Student: The target is a YokE-like PH domain-containing protein from Nocardioides.

Target sequence: MSRGPTAADVLADCAPYLDGETELLAFVVGRALNDRLLYVVTPRAVHVIRLGSGLGGRLRPKEQLGSWPRGEVEVEDGIASVRVGPHRAKVRLSDRGQAAEVARLAATPG

Starting minibinder sequence: MKKTEAELRRERRRKYRKMFRSFSDEDLQIMKMAIMDMPGEYDPGDPDYEDGLELVMAEYRRRRQ

Here is the predicted structure of the unmutated complex.
Amino acid sequence: MSRGPTAADVLADCAPYLDGETELLAFVVGRALNDRLLYVVTPRAVHVIRLGSGLGGRLRPKEQLGSWPRGEVEVEDGIASVRVGPHRAKVRLSDRGQAAEVARLAATPG
Amino acid sequence: MKKTEAELRRERRRKYRKMFRSFSDEDLQIMKMAIMDMPGEYDPGDPDYEDGLELVMAEYRRRRQ
């Protein structure tokens, strides 16, 4: 069992992928087959980042799969999933609210 | 005044039940499969997994009766 990252974890670990932004509007972790994907929305952009295992069991960013200005990417708030561009992931039932907020913000220009 | 764990769980269960009852049969199937496909995301005994699975199956049974 693993807990998802905190906002502090995301800021500390994902800084290289956030284009200099330090404010997080929303984020959620989901599962795409064998990968964990982190969706991060900042004031200007939405980022999709692949996570992998790190020390202490905490998931760590491994690769940025995509980044788009907010409102410039197709998004979908599925029944049990979230999609940003080509990247769909299943989300925990308790994370549906966070996933919906990610989708809403990613679809809305900054 | 903060809510107890039991109160939070009751609110969560009520929310899930209401949501599942509002789903089409197709969407309910999608949700059921998503919950069943993600046991590695939960501990045994995790209220989100156990409550979600219980309530989705209860809604299936309700629809068949």
């Amino acid at each position: 069992m693993s807990r998802g990252p905190t906002a502090a974890d995301v800021l500390a670990d994902c800084a290289p992928y956030l284009d200099g932004e330090t404010e997080l509007l929303a984020f959620v972790v989901g599962r795409a087959l064998n990968d964990r994907l982190l969706y991060v929305v900042t004031p200007r952009a939405v980022h999709v980042i692949r996570l992998g295992s790190g020390l202490g069991g905490r998931l760590r960013p491994k690769e940025q799969l995509g980044s788009w200005p907010r409102g410039e990417v197709e998004v979908e708030d599925g029944i049990a999933s979230v999609r940003v561009g080509p990247h769909r992931a299943k989300v925990r039932l308790s994370d549906r609210g966070q996933a919906a907020e990610v989708a809403r913000l990613a679809a809305t220009p900054g | 005044m903060k809510k107890t764990e039991a109160e939070l769980r009751r609110e969560r269960r009520r929310k899930y039940r209401k949501m599942f009852r509002s789903f089409s049969d197709e969407d309910l199937q999608i949700m059921k499969m998503a919950i069943m496909d993600m046991p590695g995301e939960y501990d045994p005994g995790d209220p989100d997994y156990e409550d979600g699975l219980e309530l989705v199956m209860a809604e299936y049974r309700r629809r068949r009766q």

Tutor: Every structure and binding outcome here comes from computational prediction rather than measurement.

Student: The first variant is F20L+G40Y. In the binder, F20 of helix 1 rests against target L93, while G40 of helix 2 has no steady contact. Would this be considered an affinity-maturing change?

Tutor: No, it is predicted to erode affinity, and no reliable bound pose emerges. Leucine may cover L93 less well than the aromatic ring, or tyrosine may be too bulky at position 40. The starting design remains the baseline.

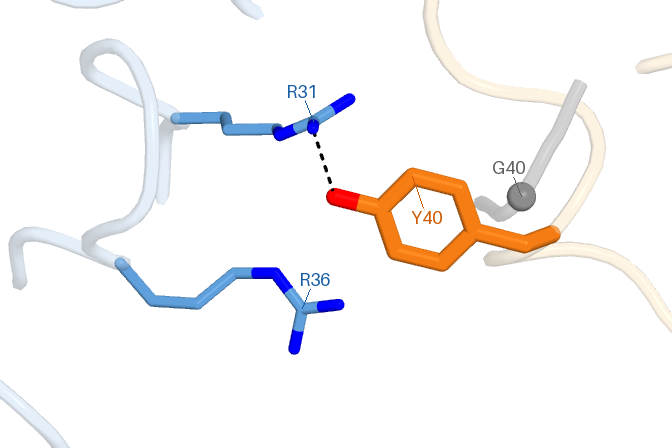
G40Y is shown near target R31 and R36, with the old side chain gray, the new one orange and target residues blue. Throughout, dashed lines are the polar contacts of just the one model drawn; some don't hold up in repeat predictions, and the text doesn't count them.

Student: Binder loop residue D43 contacts target M1, and G52 in helix 3 grazes target L93. Would you expect D43E+G52N to loosen the binder's hold?

Tutor: No, the predicted hold is about unchanged, so the baseline stays. Binder N52 and M19 now pack against L93, but E43 only brushes M1, and binder D48 loses its packing and hydrogen bonds with target S94. The gains and losses may cancel.

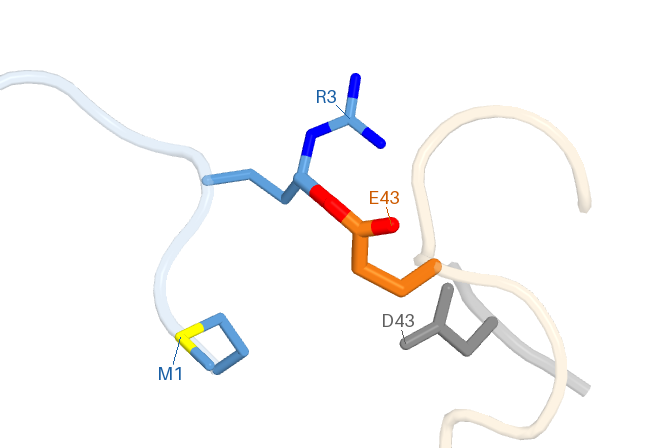
D43E is shown with target M1 and R3.

Student: M19 in binder helix 1 lies against target R96, while Y60 in helix 3 has no steady contact. Statement: M19L+Y60V would impair recognition. True?

Tutor: Not true; recognition is predicted to improve, and this becomes the baseline. L19 still meets R96 and V60 gains no partner, so the contacts don't explain the improvement. Leucine might offer a less flexible surface to the arginine's hydrocarbon stem, but either mutation could be responsible.

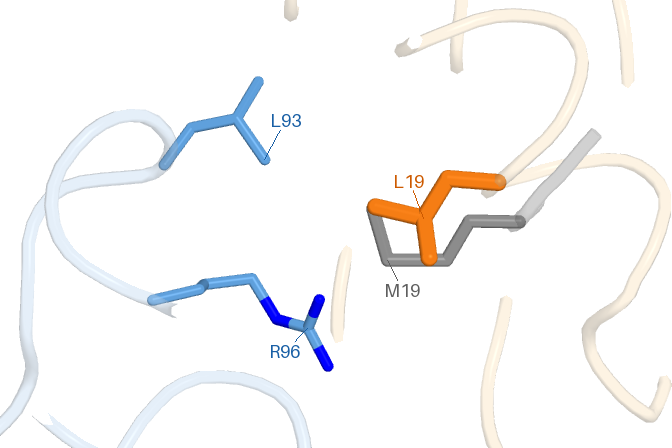
M19L is shown with target L93 and R96.

Student: In binder helix 2, D27 touches target I79, and M31 nestles among target I79, A80 and L93. Should D27W+M31E be considered a downgrade from the baseline?

Tutor: Yes, a large predicted downgrade, with no dependable pose, so it is dropped. Glutamate would put a charge among nonpolar side chains, where shedding water is probably costly. The big tryptophan could also crowd I79.

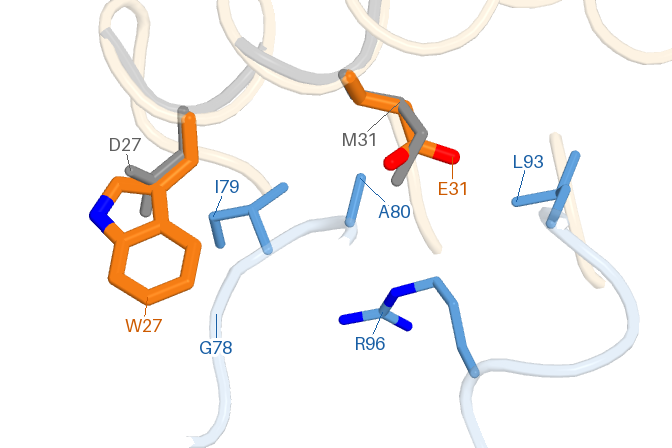
M31E and D27W are laid onto the earlier design's pose, beside target G78, I79, A80, L93 and R96.

Student: In the current baseline, binder G40 just brushes target R36. Does G40D weaken the interaction?

Tutor: No, the modelled interaction is essentially unaffected, and the baseline stands. D40 makes no steady contact, which suggests that merely placing an acid near an arginine does not secure a salt bridge.

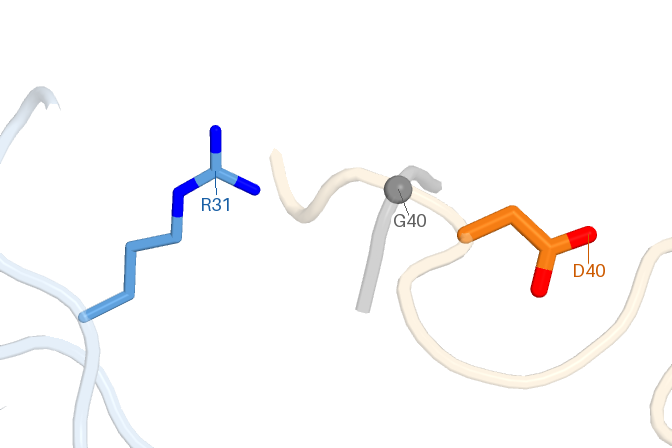
G40D is shown with target R31.

Student: F23M+G40P changes that glycine again, along with binder loop residue F23, which leans on target I79. What do you predict for target engagement?

Tutor: Probably no change in engagement, and neither mutation is kept. M23 only grazes I79, and P40 has no steady partner. Binder M38 gains contact with target R31, while binder Y42 loses its packing against target R92 and binder D48 its hydrogen bond to the target S94 backbone. These shifts may roughly balance.

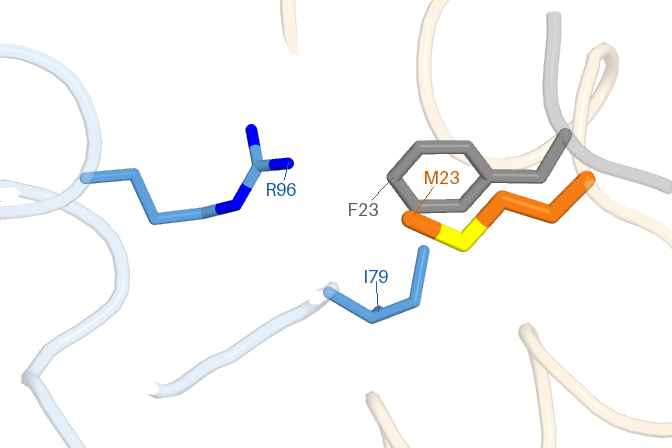
F23M is shown with target I79 and R96.

Student: I35 in binder helix 2 lightly touches target L93, and binder D43 now sits against target S2. Would I35Y+D43N mature affinity?

Tutor: No, predicted affinity erodes sharply, and the variant is set aside. The binder cannot be placed with confidence. Tyrosine may be too large for the space beside L93, though its effect cannot be separated from that of D43N.

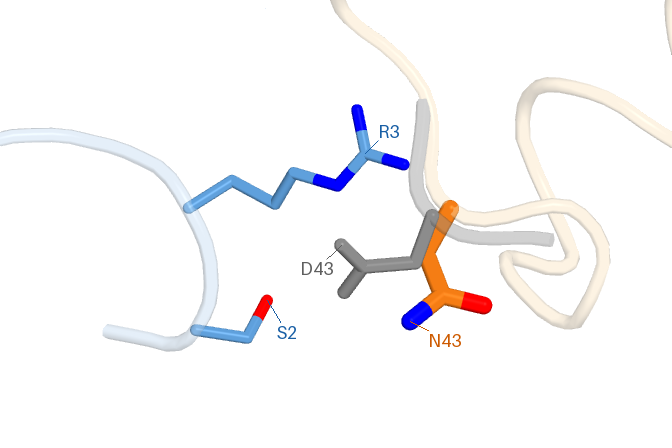
D43N is shown with target S2 and R3.

Student: In the binder's loop, Y42 packs against target R92 and hydrogen-bonds to the target L93 backbone, while D46 now only skims R92. Would you expect Y42W+D46W to loosen the hold?

Tutor: Yes, the predicted hold loosens greatly, leaving no trustworthy pose, so the baseline stays. Tryptophan lacks tyrosine's hydroxyl, and two bulky indoles may not fit around R92.

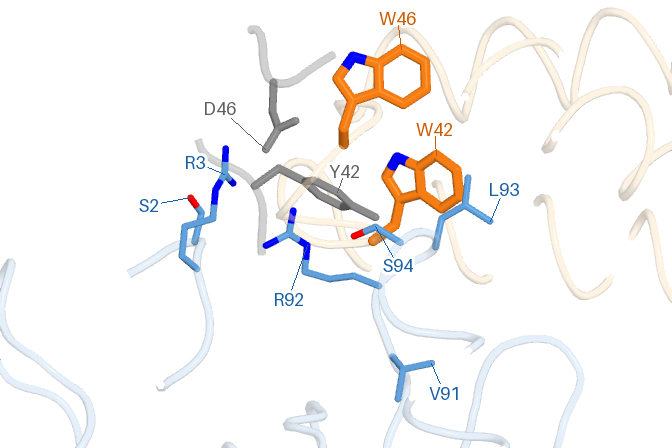
Y42W and D46W are laid onto the earlier design's pose, near target S2, R3 and V91 through S94.

Student: E41Q+Y42T replaces the same tyrosine and also E41 in binder helix 2, which lies against target R31 and forms salt bridges with it and target R36. Statement: this would impair recognition. True?

Tutor: True, recognition is predicted to suffer, and the pair is discarded. Q41 still touches R31, but the salt bridges vanish, and T42 hardly reaches R92. Binder M31 also loses target A80, and binder M38 loses target V91. Both the missing charge and the missing ring plausibly contribute.

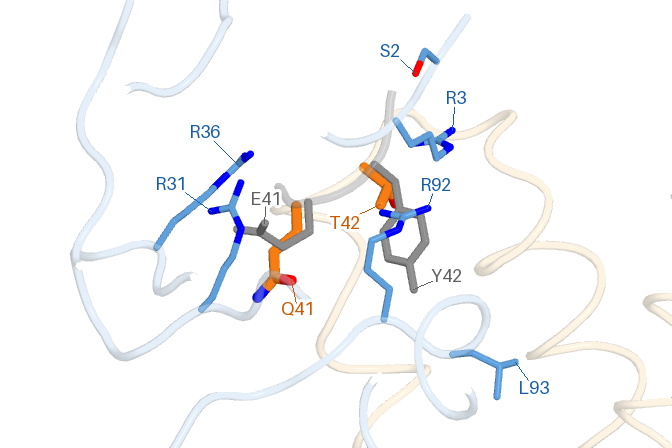
E41Q and Y42T are shown with target S2, R3, R31, R36, R92 and L93.

Student: Binder G52 makes only glancing contact with target L93. Is G52L a downgrade from the baseline?

Tutor: Yes, a severe predicted downgrade with no reliable pose, so glycine stays. A branched leucine may crowd L93 or the binder's own helices. Asparagine is tolerated here alongside D43E, so the trouble seems more specific than simply having a side chain.

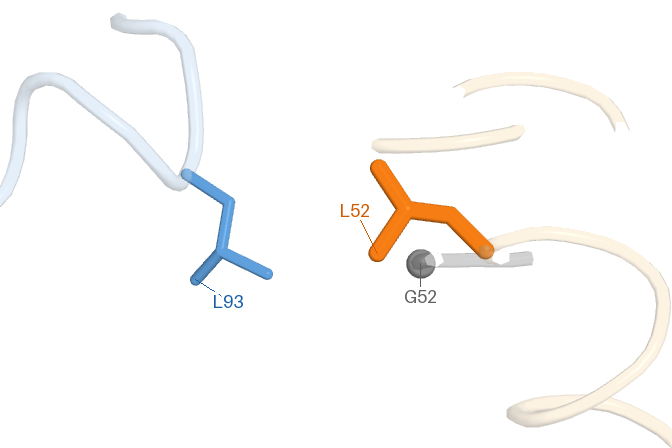
G52L is shown with target L93.

Student: Binder L19 rests on target R96, and D37 in helix 2 forms a salt bridge with target K90. Does L19F+D37N weaken the interaction?

Tutor: Yes, the computed interaction is far weaker, and the baseline holds. No convincing pose emerges. Asparagine lacks the charge that pairs with K90, and phenylalanine may fit poorly where methionine and leucine both serve. Either could account for the loss.

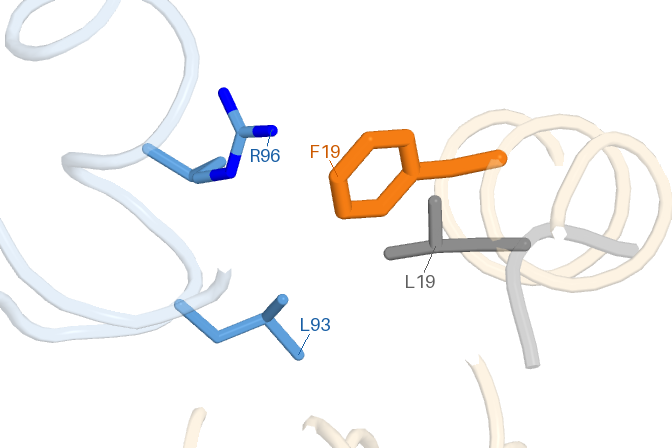
L19F is shown with target L93 and R96.

Student: Binder D43 contacts target S2, while D48 in helix 3 packs against target S94 and hydrogen-bonds to its side chain and backbone. Predict the consequence of D43P+D48H for engagement.

Tutor: Probably stronger engagement, and this becomes the baseline. P43 keeps the S2 contact, H48 touches S94 without the hydrogen bonds, and binder E41 loses its packing against target R31. Those contacts don't explain a gain. Proline may stiffen the loop, or removing two acids may ease repulsion within this acidic stretch.

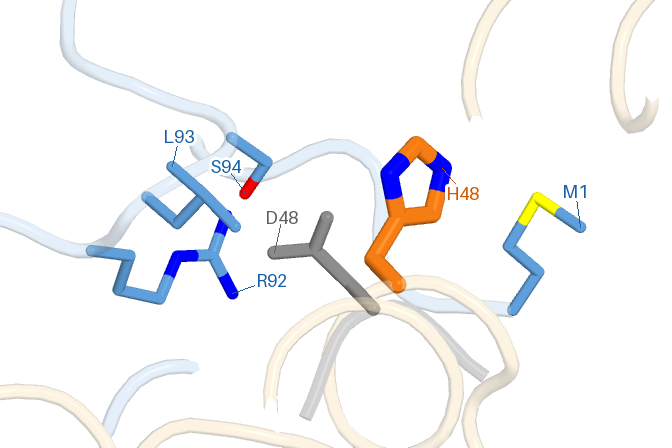
D48H is shown with target M1, R92, L93 and S94.

Student: In binder helix 2, D27 lies against target I79 and M33 has no steady contact. Would D27N+M33E count as affinity-maturing?

Tutor: Yes, it is predicted to mature affinity, and both mutations join the baseline. N27 still meets I79, and E33 has no steady target partner. A neutral amide may suit the nonpolar isoleucine better than an acid does, although E33 could be helping indirectly.

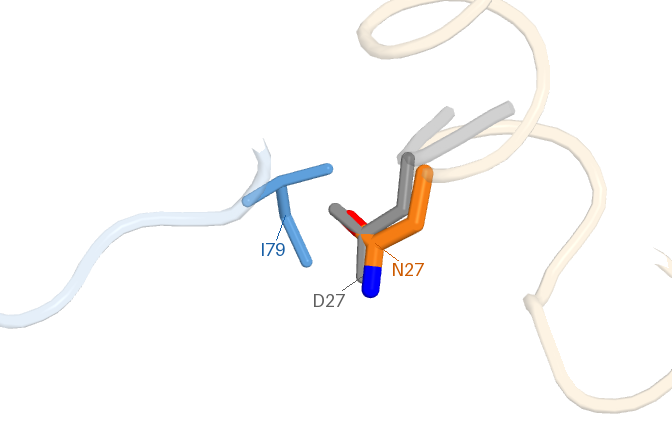
D27N is shown with target I79.

Student: P39, also in binder helix 2, makes no steady target contact. Would you expect P39K to loosen the hold?

Tutor: No, it is predicted to tighten it, so K39 is carried forward. The lysine makes no steady contact either, so the reason is probably indirect. Proline lacks a backbone amide hydrogen and restricts backbone shape, and replacing it may let the helix present binder D37, M38 and E41 better.

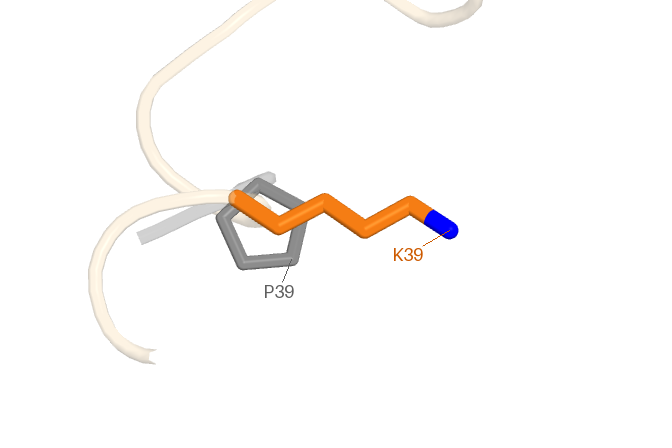
P39K is shown, with no target residue close enough to draw.

Student: Binder loop residue D46 now just grazes target S2. Statement: D46H would impair recognition. True?

Tutor: True, predicted recognition is impaired, and aspartate stays. H46 has no steady contact, but losing so faint a touch explains little. The acid might support the loop's shape or complement nearby positive charge, since it pairs with target R92 in the starting design.

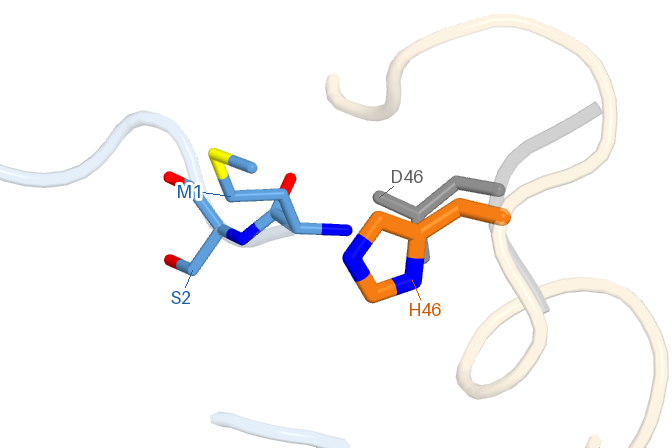
D46H is shown with target M1 and S2.

Student: On binder helix 2, I30 meets target I79, and M38 stretches across target R31, K90, V91 and R92. Should I30Y+M38K be considered a downgrade?

Tutor: Yes, a major predicted downgrade without a credible pose, so it is not kept. Lysine would bring positive charge among basic target side chains, where neutral methionine avoids repulsion. Tyrosine may also be too large beside I79.

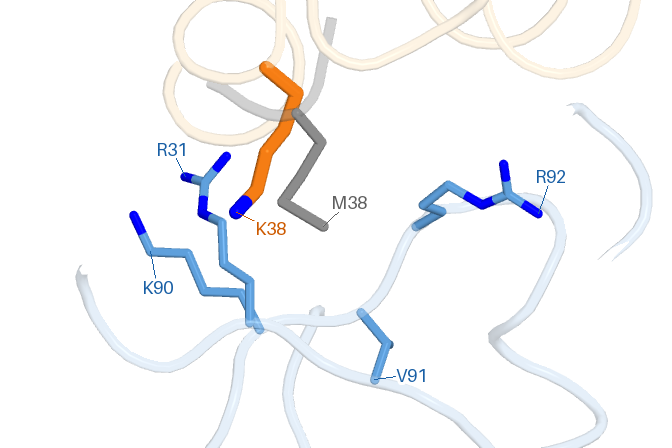
M38K is laid onto the earlier design's pose, among target R31, K90, V91 and R92.

Student: Binder F23 and M31 both touch target I79, and M31 also reaches target L93. Does F23E+M31D weaken the interaction?

Tutor: Yes, it is predicted to weaken it greatly, and the baseline remains. The binder shifts position. Both new acids touch I79, and D31 hydrogen-bonds to the backbone of target I79 and A80. Binder L19 and F20 move onto I79, and binder A34 meets target K90, but F20 leaves L93 while binder N27 and I30 leave I79. The new hydrogen bonds apparently cannot make up for disrupted nonpolar packing.

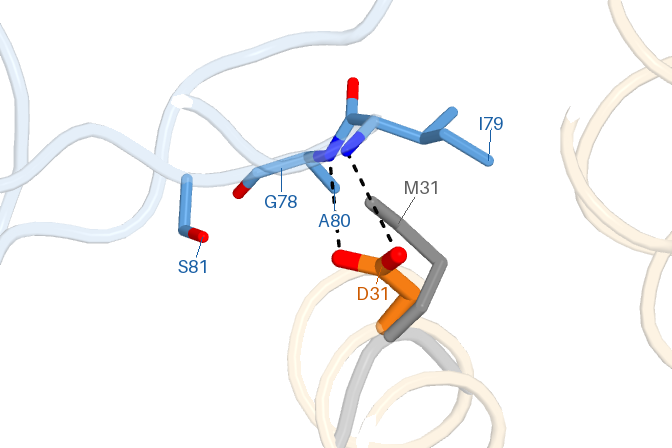
M31D is shown with the old binder laid onto the new pose, beside target G78, I79, A80 and S81.

Student: Which design is best overall?

Tutor: The one carrying M19L+D27N+M33E+P39K+D43P+D48H+Y60V. It is predicted to bind far better than the start, with a confidently modelled interface.

Its sequence is: MKKTEAELRRERRRKYRKLFRSFSDENLQIMKEAIMDMKGEYPPGDPHYEDGLELVMAEVRRRRQ

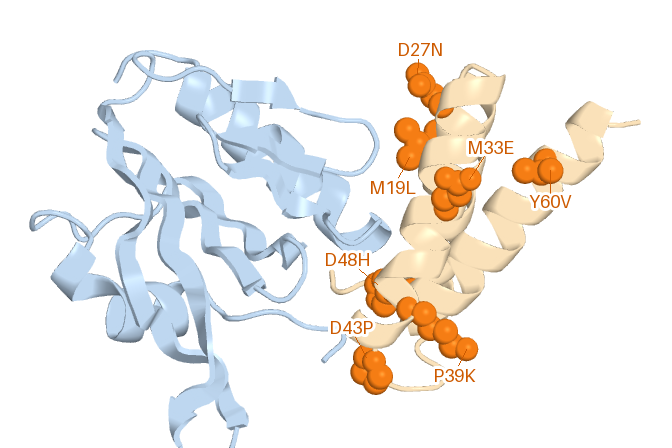
The whole final complex has the target in pale blue, the binder in pale orange and the side chains that differ from the start as orange spheres.

Student: What does this target want from a binder?

Tutor: The predictions favor a mostly nonpolar cover over target I79 and L93. Binder F23, I30, M31 and the neutral N27 surround I79, while binder Y16, F20, M31 and I35 meet L93. Nearby, binder L19 lies along target R96.

At the target's basic patch, they favor acids flanking an uncharged side chain. Binder D37 pairs with target R31 and K90, binder E41 pairs with target R31 and R36, and binder M38 packs between them. Binder Y42 lies against target R92 and hydrogen-bonds to target S94. The predictions also favor P43 together with H48, a retained D46, and lysine over proline at binder position 39.

They disfavor leucine at binder position 52. With less certainty, because the mutations come in pairs, they also argue against acids at 23 and 31, positive charge at 38, neutralizing 37 or 41, replacing Y42, and adding large aromatic side chains around target I79 and L93.